The target is a serine protease from Streptomyces, or possibly one domain of it. The site is a patch of loops bordered by short stretches of helix.

Target sequence: MLSHEDALAEARAFLDRTLTDGQYTIVLQPELTKEHAVAWAVRFDSQEHLDTGDMTRAPFTRVVIVPKDGAEPPYFPPSHLSVAELNARLAGPAGSAGPAPVASGT

The binder is a 71-residue, three-helix miniprotein.

Starting sequence: SKEEEEFSRLYRKLERLWIIAMRGEKGKYYKILEELEEIKEEAKGMSDKNKHILFKKIEEIMRKIEKKLSQ

The two are predicted to dock like this:
Amino acid sequence: MLSHEDALAEARAFLDRTLTDGQYTIVLQPELTKEHAVAWAVRFDSQEHLDTGDMTRAPFTRVVIVPKDGAEPPYFPPSHLSVAELNARLAGPAGSAGPAPVASGT
Amino acid sequence: SKEEEEFSRLYRKLERLWIIAMRGEKGKYYKILEELEEIKEEAKGMSDKNKHILFKKIEEIMRKIEKKLSQ
Repeated sequence: MLSHEDALAEARAFLDRTLTDGQYTIVLQPELTKEHAVAWAVRFDSQEHLDTGDMTRAPFTRVVIVPKDGAEPPYFPPSHLSVAELNARLAGPAGSAGPAPVASGT
Repeated sequence: SKEEEEFSRLYRKLERLWIIAMRGEKGKYYKILEELEEIKEEAKGMSDKNKHILFKKIEEIMRKIEKKLSQ
């Protein structure tokens, strides 16, 4: 099971390989990161947005979900799920079966 | 009302399209481009601030698609 520090490291690696265009200096926000039963919701932003408040310099999403089961990769929350629906999946008792990325492998 | 609600709706559509583009499913790219053009049309009447934000984020998605197509 991934710890808080492990989740931050996984999120960093995921963001580095996913947000490769070089326009963002990614800053993890451990103080805003939330633990759920089956995953960490790791918050992040760009230094450029933090410095200026300019939304054109902010990443599209500012949270990455890192499953505590280290065999599952990190992912961005599906945008069509409500916050309540996402939270329910992350709190599920059979969490390894629940956080089905809504985009099933596309 | 009104403009900010519409901005949020369009921005969420852009987030969804970006995630789809990031996954590299090239069969969906033409549909994404069509939706981006629709969003550009819907945004034309918005304030300069909101329009600028939406257009910059649209450019980001288009660059992602171009990069994926070049692989």

All structures and binding outcomes here are predictions, with no measured affinities behind them. Each variant is compared with the parent, the best design so far. The starting design has no reliably modelled position on the target, so its contacts are unknown.

## Two basic residues and a tyrosine

What does R23K+K56R+E60Y do, swapping two basic side chains and making an acid aromatic? Predicted binding is weaker. The binder's placement stays uncertain, so contacts can't explain why.

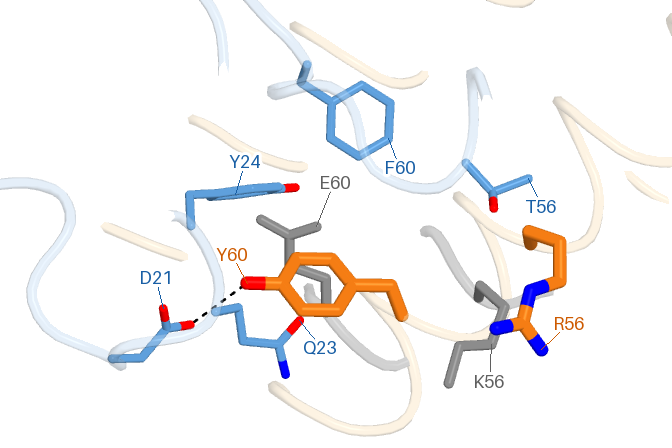
E60Y and K56R near target D21, Q23, Y24, T56 and F60, with old side chains gray, new ones orange and target residues blue. Here and below, any dashes link polar atoms that lie close in one sampled model; the text follows the consensus of the predictions, so the two can differ.

## Helices 1 and 2

How does L14W+K28M fare, with a bulkier ring in helix 1 and one less charge in helix 2? The pair is expected to hurt, and again no dependable binding mode emerges.

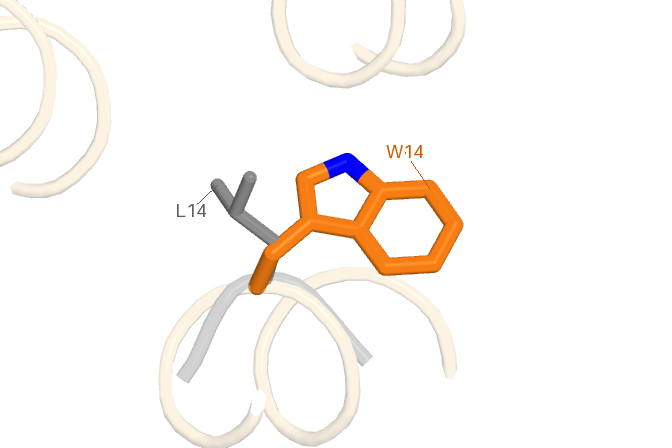
L14W, with the old binder laid onto the new pose and no target residue close enough to draw.

## A charge reversal

What about L14W+E15K+K57V, which combines that tryptophan with a flipped charge and a small hydrophobic residue? It is predicted to destabilize the complex. Without a trustworthy pose, the cause is unclear.

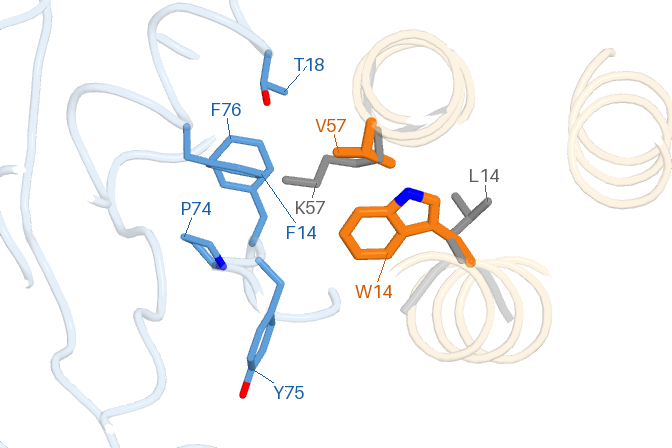
K57V and L14W near target F14, T18, Y75 and F76, with the old binder laid onto the new pose.

## Valine at 15

What happens with E15V alone, replacing an acid with a small, branched hydrocarbon? Predicted binding is much stronger, and this variant becomes the parent. The binder now has a defined position, with V15 against target F60 and S79. Valine probably suits a spot beside an aromatic ring, where burying a charge would be costly.

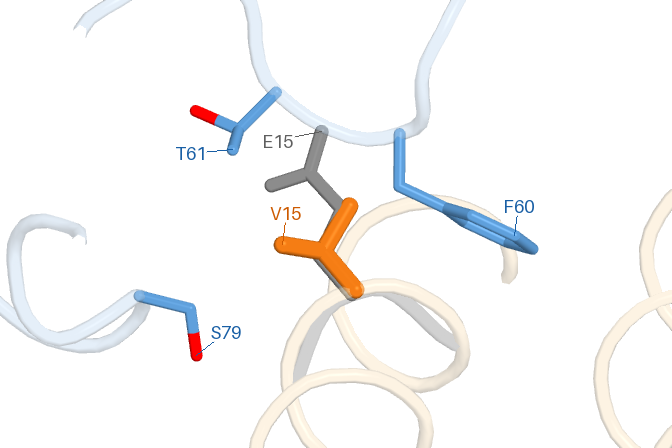
E15V with target F60, T61 and S79.

## The ring at 18

Binder W18 rests on target L19, F60 and F76. What does W18Y do? The change is expected to hurt. Tyrosine keeps only F60, which suggests that tryptophan's broad double ring is needed to span these hydrophobic residues.

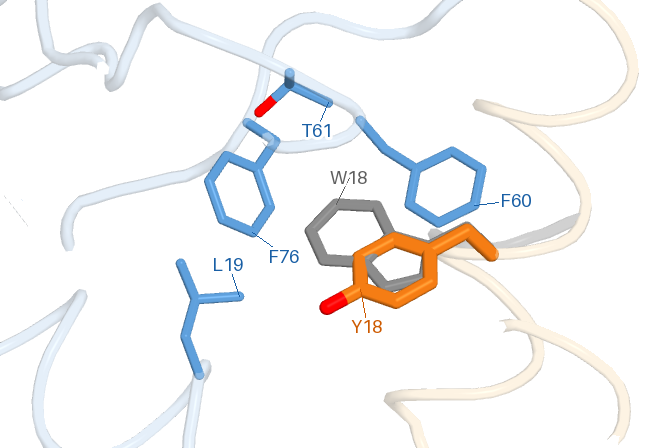
W18Y with target L19, F60, T61 and F76.

## Two rings and a valine

How does V15W+I19F+E60V fare? Binder V15 touches target F60 and S79, and I19 grazes target F76 and P77. Binder E60 hydrogen-bonds to target Q23 and Y24 and lies against Y24 and F60.

Predicted binding is much weaker. W15 keeps the same partners, F19 meets target P78, and V60 only brushes the target's D21–Y24 loop. Helix 1 gains contacts with target F60 and T61 but loses one with M55. The missing hydrogen bonds may matter, though the changes can't be separated.

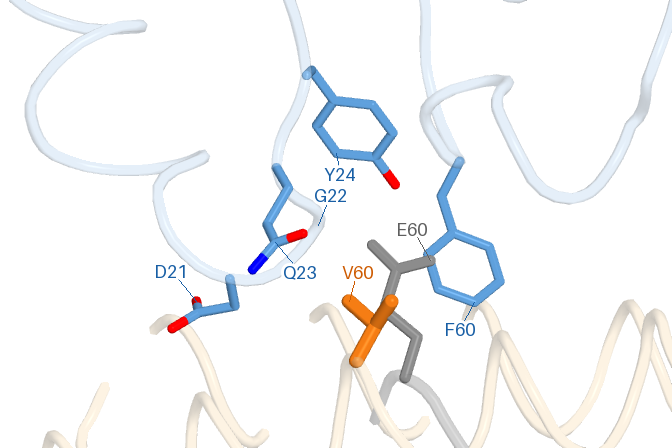
E60V with target D21, G22, Q23, Y24 and F60.

## Shorter side chains in helix 3

Binder K56 leans on target T56, and binder E60 bonds to target Q23 and Y24. What follows from K56S+E60V? The pair is predicted to destabilize the complex greatly. S56 still reaches target T56, while V60 touches target Q23 and F60 without hydrogen bonding. Both variants with E60V point to a need for a polar tip there, but neither isolates it.

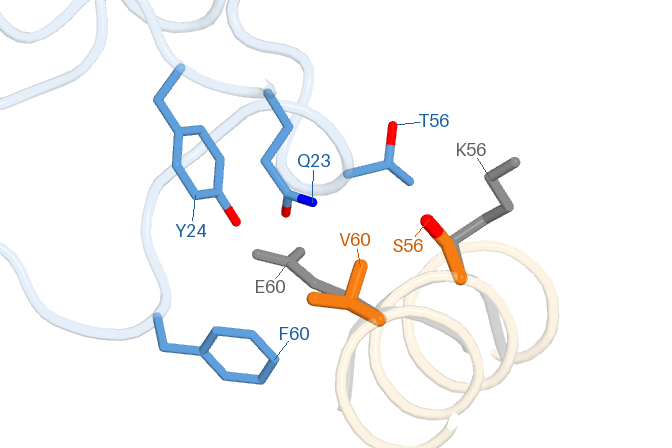
E60V and K56S with target Q23, Y24, T56 and F60.

## Arginine at 57

Binder K57 hydrogen-bonds to target Y24 and the backbone of A58, and lies along target F60. What does K57R do, keeping the charge? It is expected to hurt badly. Arginine retains those contacts and adds target T56, but binder E60 stops packing on target Y24 and binder K67 loses its salt bridge to target D21. The larger head group may nudge helix 3 out of place.

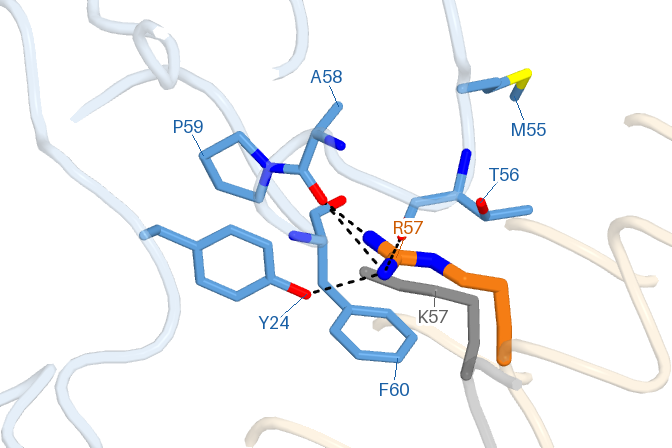
K57R with target Y24, T56, A58 and F60.

## Valine at 11

What comes of Y11V, given that binder Y11 sits against target M55? Predicted binding falls sharply. Valine makes no lasting contact, probably because it is too short to reach the methionine.

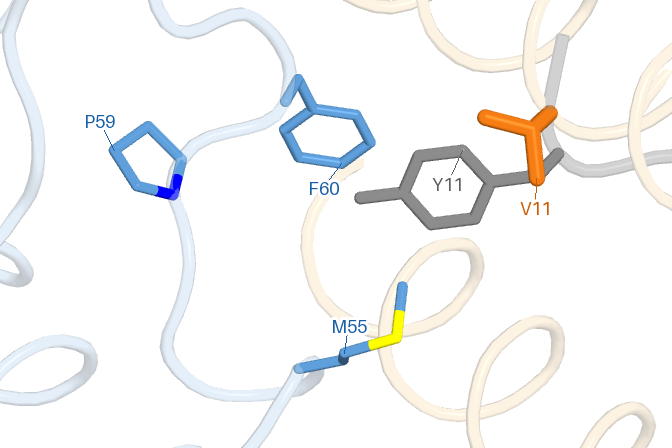
Y11V with target M55, P59 and F60.

## Tyrosine at 57

How does K57Y fare, putting a ring where lysine meets target Y24, A58 and F60? The complex is predicted to be far less stable, and the binder's placement becomes uncertain. Together with K57R, this suggests a niche fitted to lysine's slender chain and small charged tip.

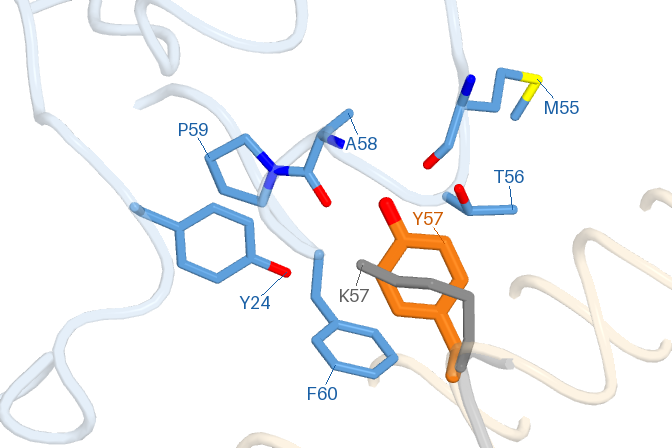
K57Y near target Y24, T56, A58 and F60, with the variant laid onto the parent's pose.

## Hydrophobic swaps in helix 1

Binder L14 only skims target F60, and binder M22 rests on target T18. What does L14I+M22L do? It is expected to help, and both changes are carried forward. I14 packs against target F60, and L22 touches target F76 as well as T18. Binder W18 picks up target T61, and binder R12 forms a backbone hydrogen bond with target S79.

Closer hydrophobic packing seems to outweigh some costs at target D21, which loses its salt bridges to binder K64 and K67 and now lies near the like-charged binder E60.

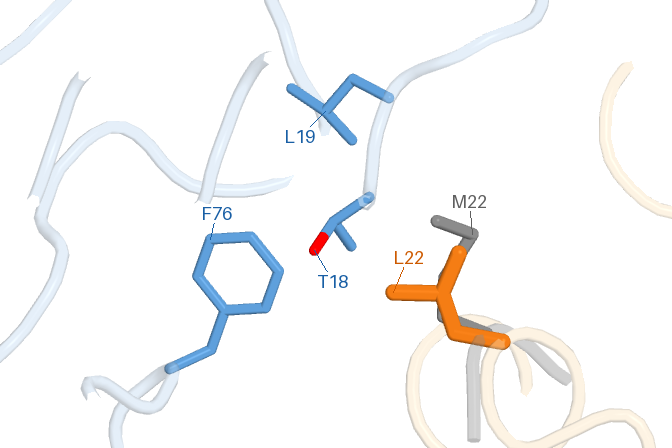
M22L with target T18, L19 and F76.

## An acid and a leucine

What about Y11E+V15L, where binder Y11 touches target M55 and V15 touches target F60 and S79? Predicted binding is far weaker. L15 adds target T61 and binder K64 regains its salt bridge, but E11 hardly reaches target M55 and binder F7 loses it. As with Y11V, uncovering the methionine is a plausible cause, though leucine may contribute.

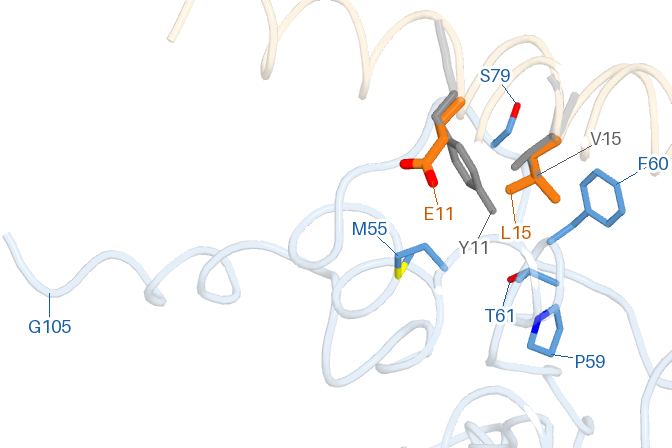
V15L and Y11E with target M55, F60, T61 and S79.

## Serine at 7

Binder F7 also lies on target M55. What does F7S do? The change is predicted to destabilize the complex. Serine makes no persistent contact, binder Y11 slips off target M55, and binder I53 leaves target T56. Despite new contacts from binder K57 and K64, the loss suggests that the two rings cover the methionine together.

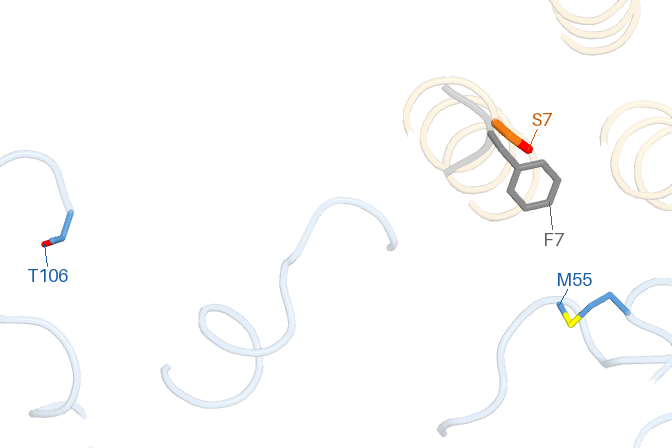
F7S with target M55 and T106.

## Threonine, methionine and lysine

How does R16T+I19M+E34K fare? Binder R16 grazes target S79, I19 packs on target F76, and E34 has no regular partner.

Predicted binding is stronger, making this the new parent. T16 hydrogen-bonds to target S79, M19 stays on target F76, and K34 remains out of contact. Binder K64 again forms a salt bridge with target D21. Threonine's short reach and hydroxyl plausibly suit the serine, but no single change can take the credit.

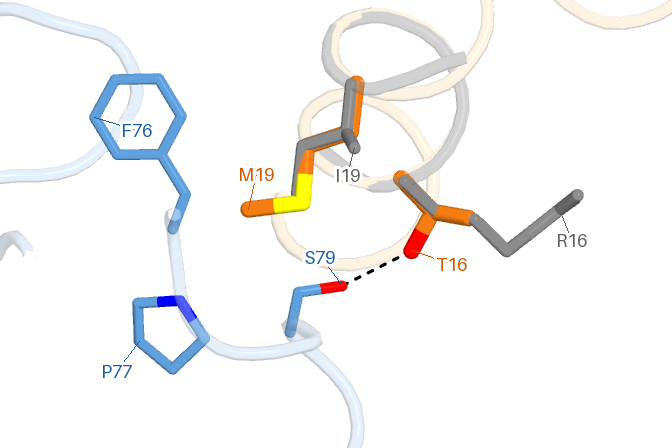
I19M and R16T with target F76, P77 and S79.

## Tyrosine at 19

Binder M19 lies against target F76, so what does M19Y do by pairing ring with ring? Predicted binding weakens. Tyrosine still touches F76, but binder R12 loses its backbone bond to target S79, and binder K64 no longer packs on target D21. A rigid ring may fit less easily than an aliphatic chain.

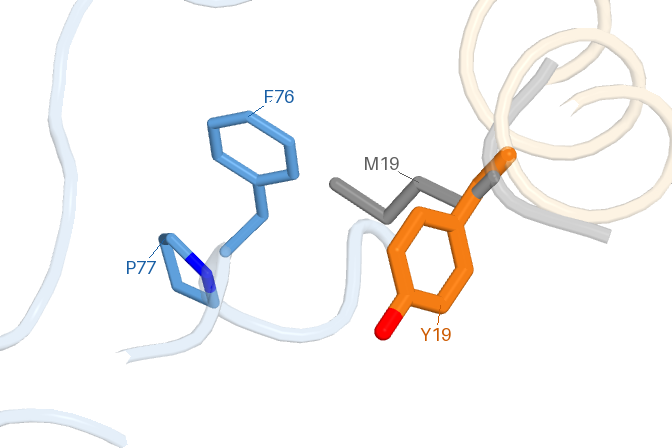
M19Y with target F76 and P77.

## Positions 16, 18 and 52

What happens with T16R+W18Y+H52D? Binder T16 bonds to target S79, W18 spans target L19, F60, T61 and F76, and H52 just brushes target T56.

The combination is expected to hurt greatly. Y18 keeps only target F60, R16 scarcely reaches target S79, and D52 remains marginal. Binder R12 and V15 also lose S79. W18Y was unfavorable alone, and the loosened serine contacts probably add to the damage.

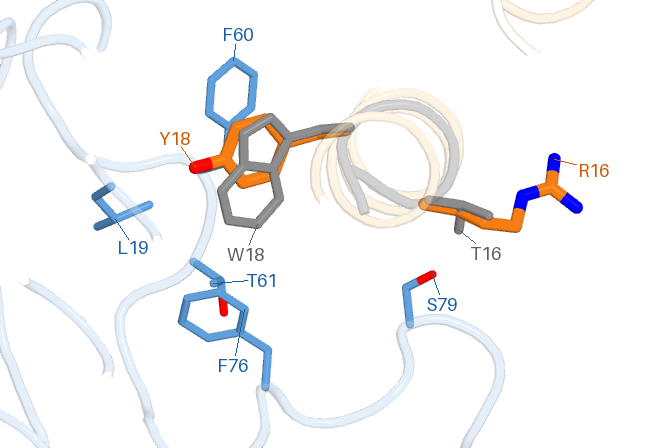
W18Y and T16R with target L19, F60, T61, F76 and S79.

## What the target wants

The best design carries L14I+E15V+R16T+I19M+M22L+E34K. Its interface is confidently modelled, and its predicted binding is much stronger than the starting design's.

Final sequence: SKEEEEFSRLYRKIVTLWMIALRGEKGKYYKILKELEEIKEEAKGMSDKNKHILFKKIEEIMRKIEKKLSQ

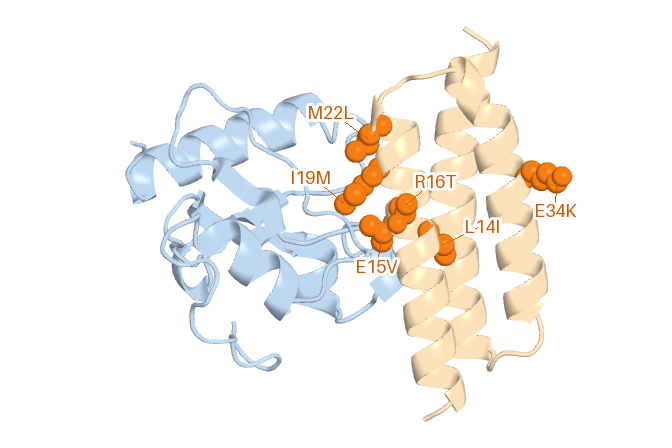
The final complex, with the target pale blue, the binder pale orange and side chains that differ from the start as orange spheres.

The predictions favor a hydrophobic face around target F60, built from binder I14, V15, W18 and I61. Position 15 does well with a small uncharged side chain, and 18 with tryptophan, which also reaches target L19, T61 and F76. Aliphatic residues at binder 19 and 22 cover target F76, while aromatic rings at binder 7 and 11 appear to suit the region around target M55.

The polar contacts call for a close fit. The models favor lysine at binder 57 for target Y24 and the A58 backbone. More tentatively, they favor glutamate at binder 60 for target Y24 and threonine at binder 16 for target S79, with binder K64 pairing with target D21.

On these predictions, avoid a charge at binder 15, smaller side chains at 7, 11 or 18, tyrosine at 19, and bulkier replacements for K57, even one that keeps its charge.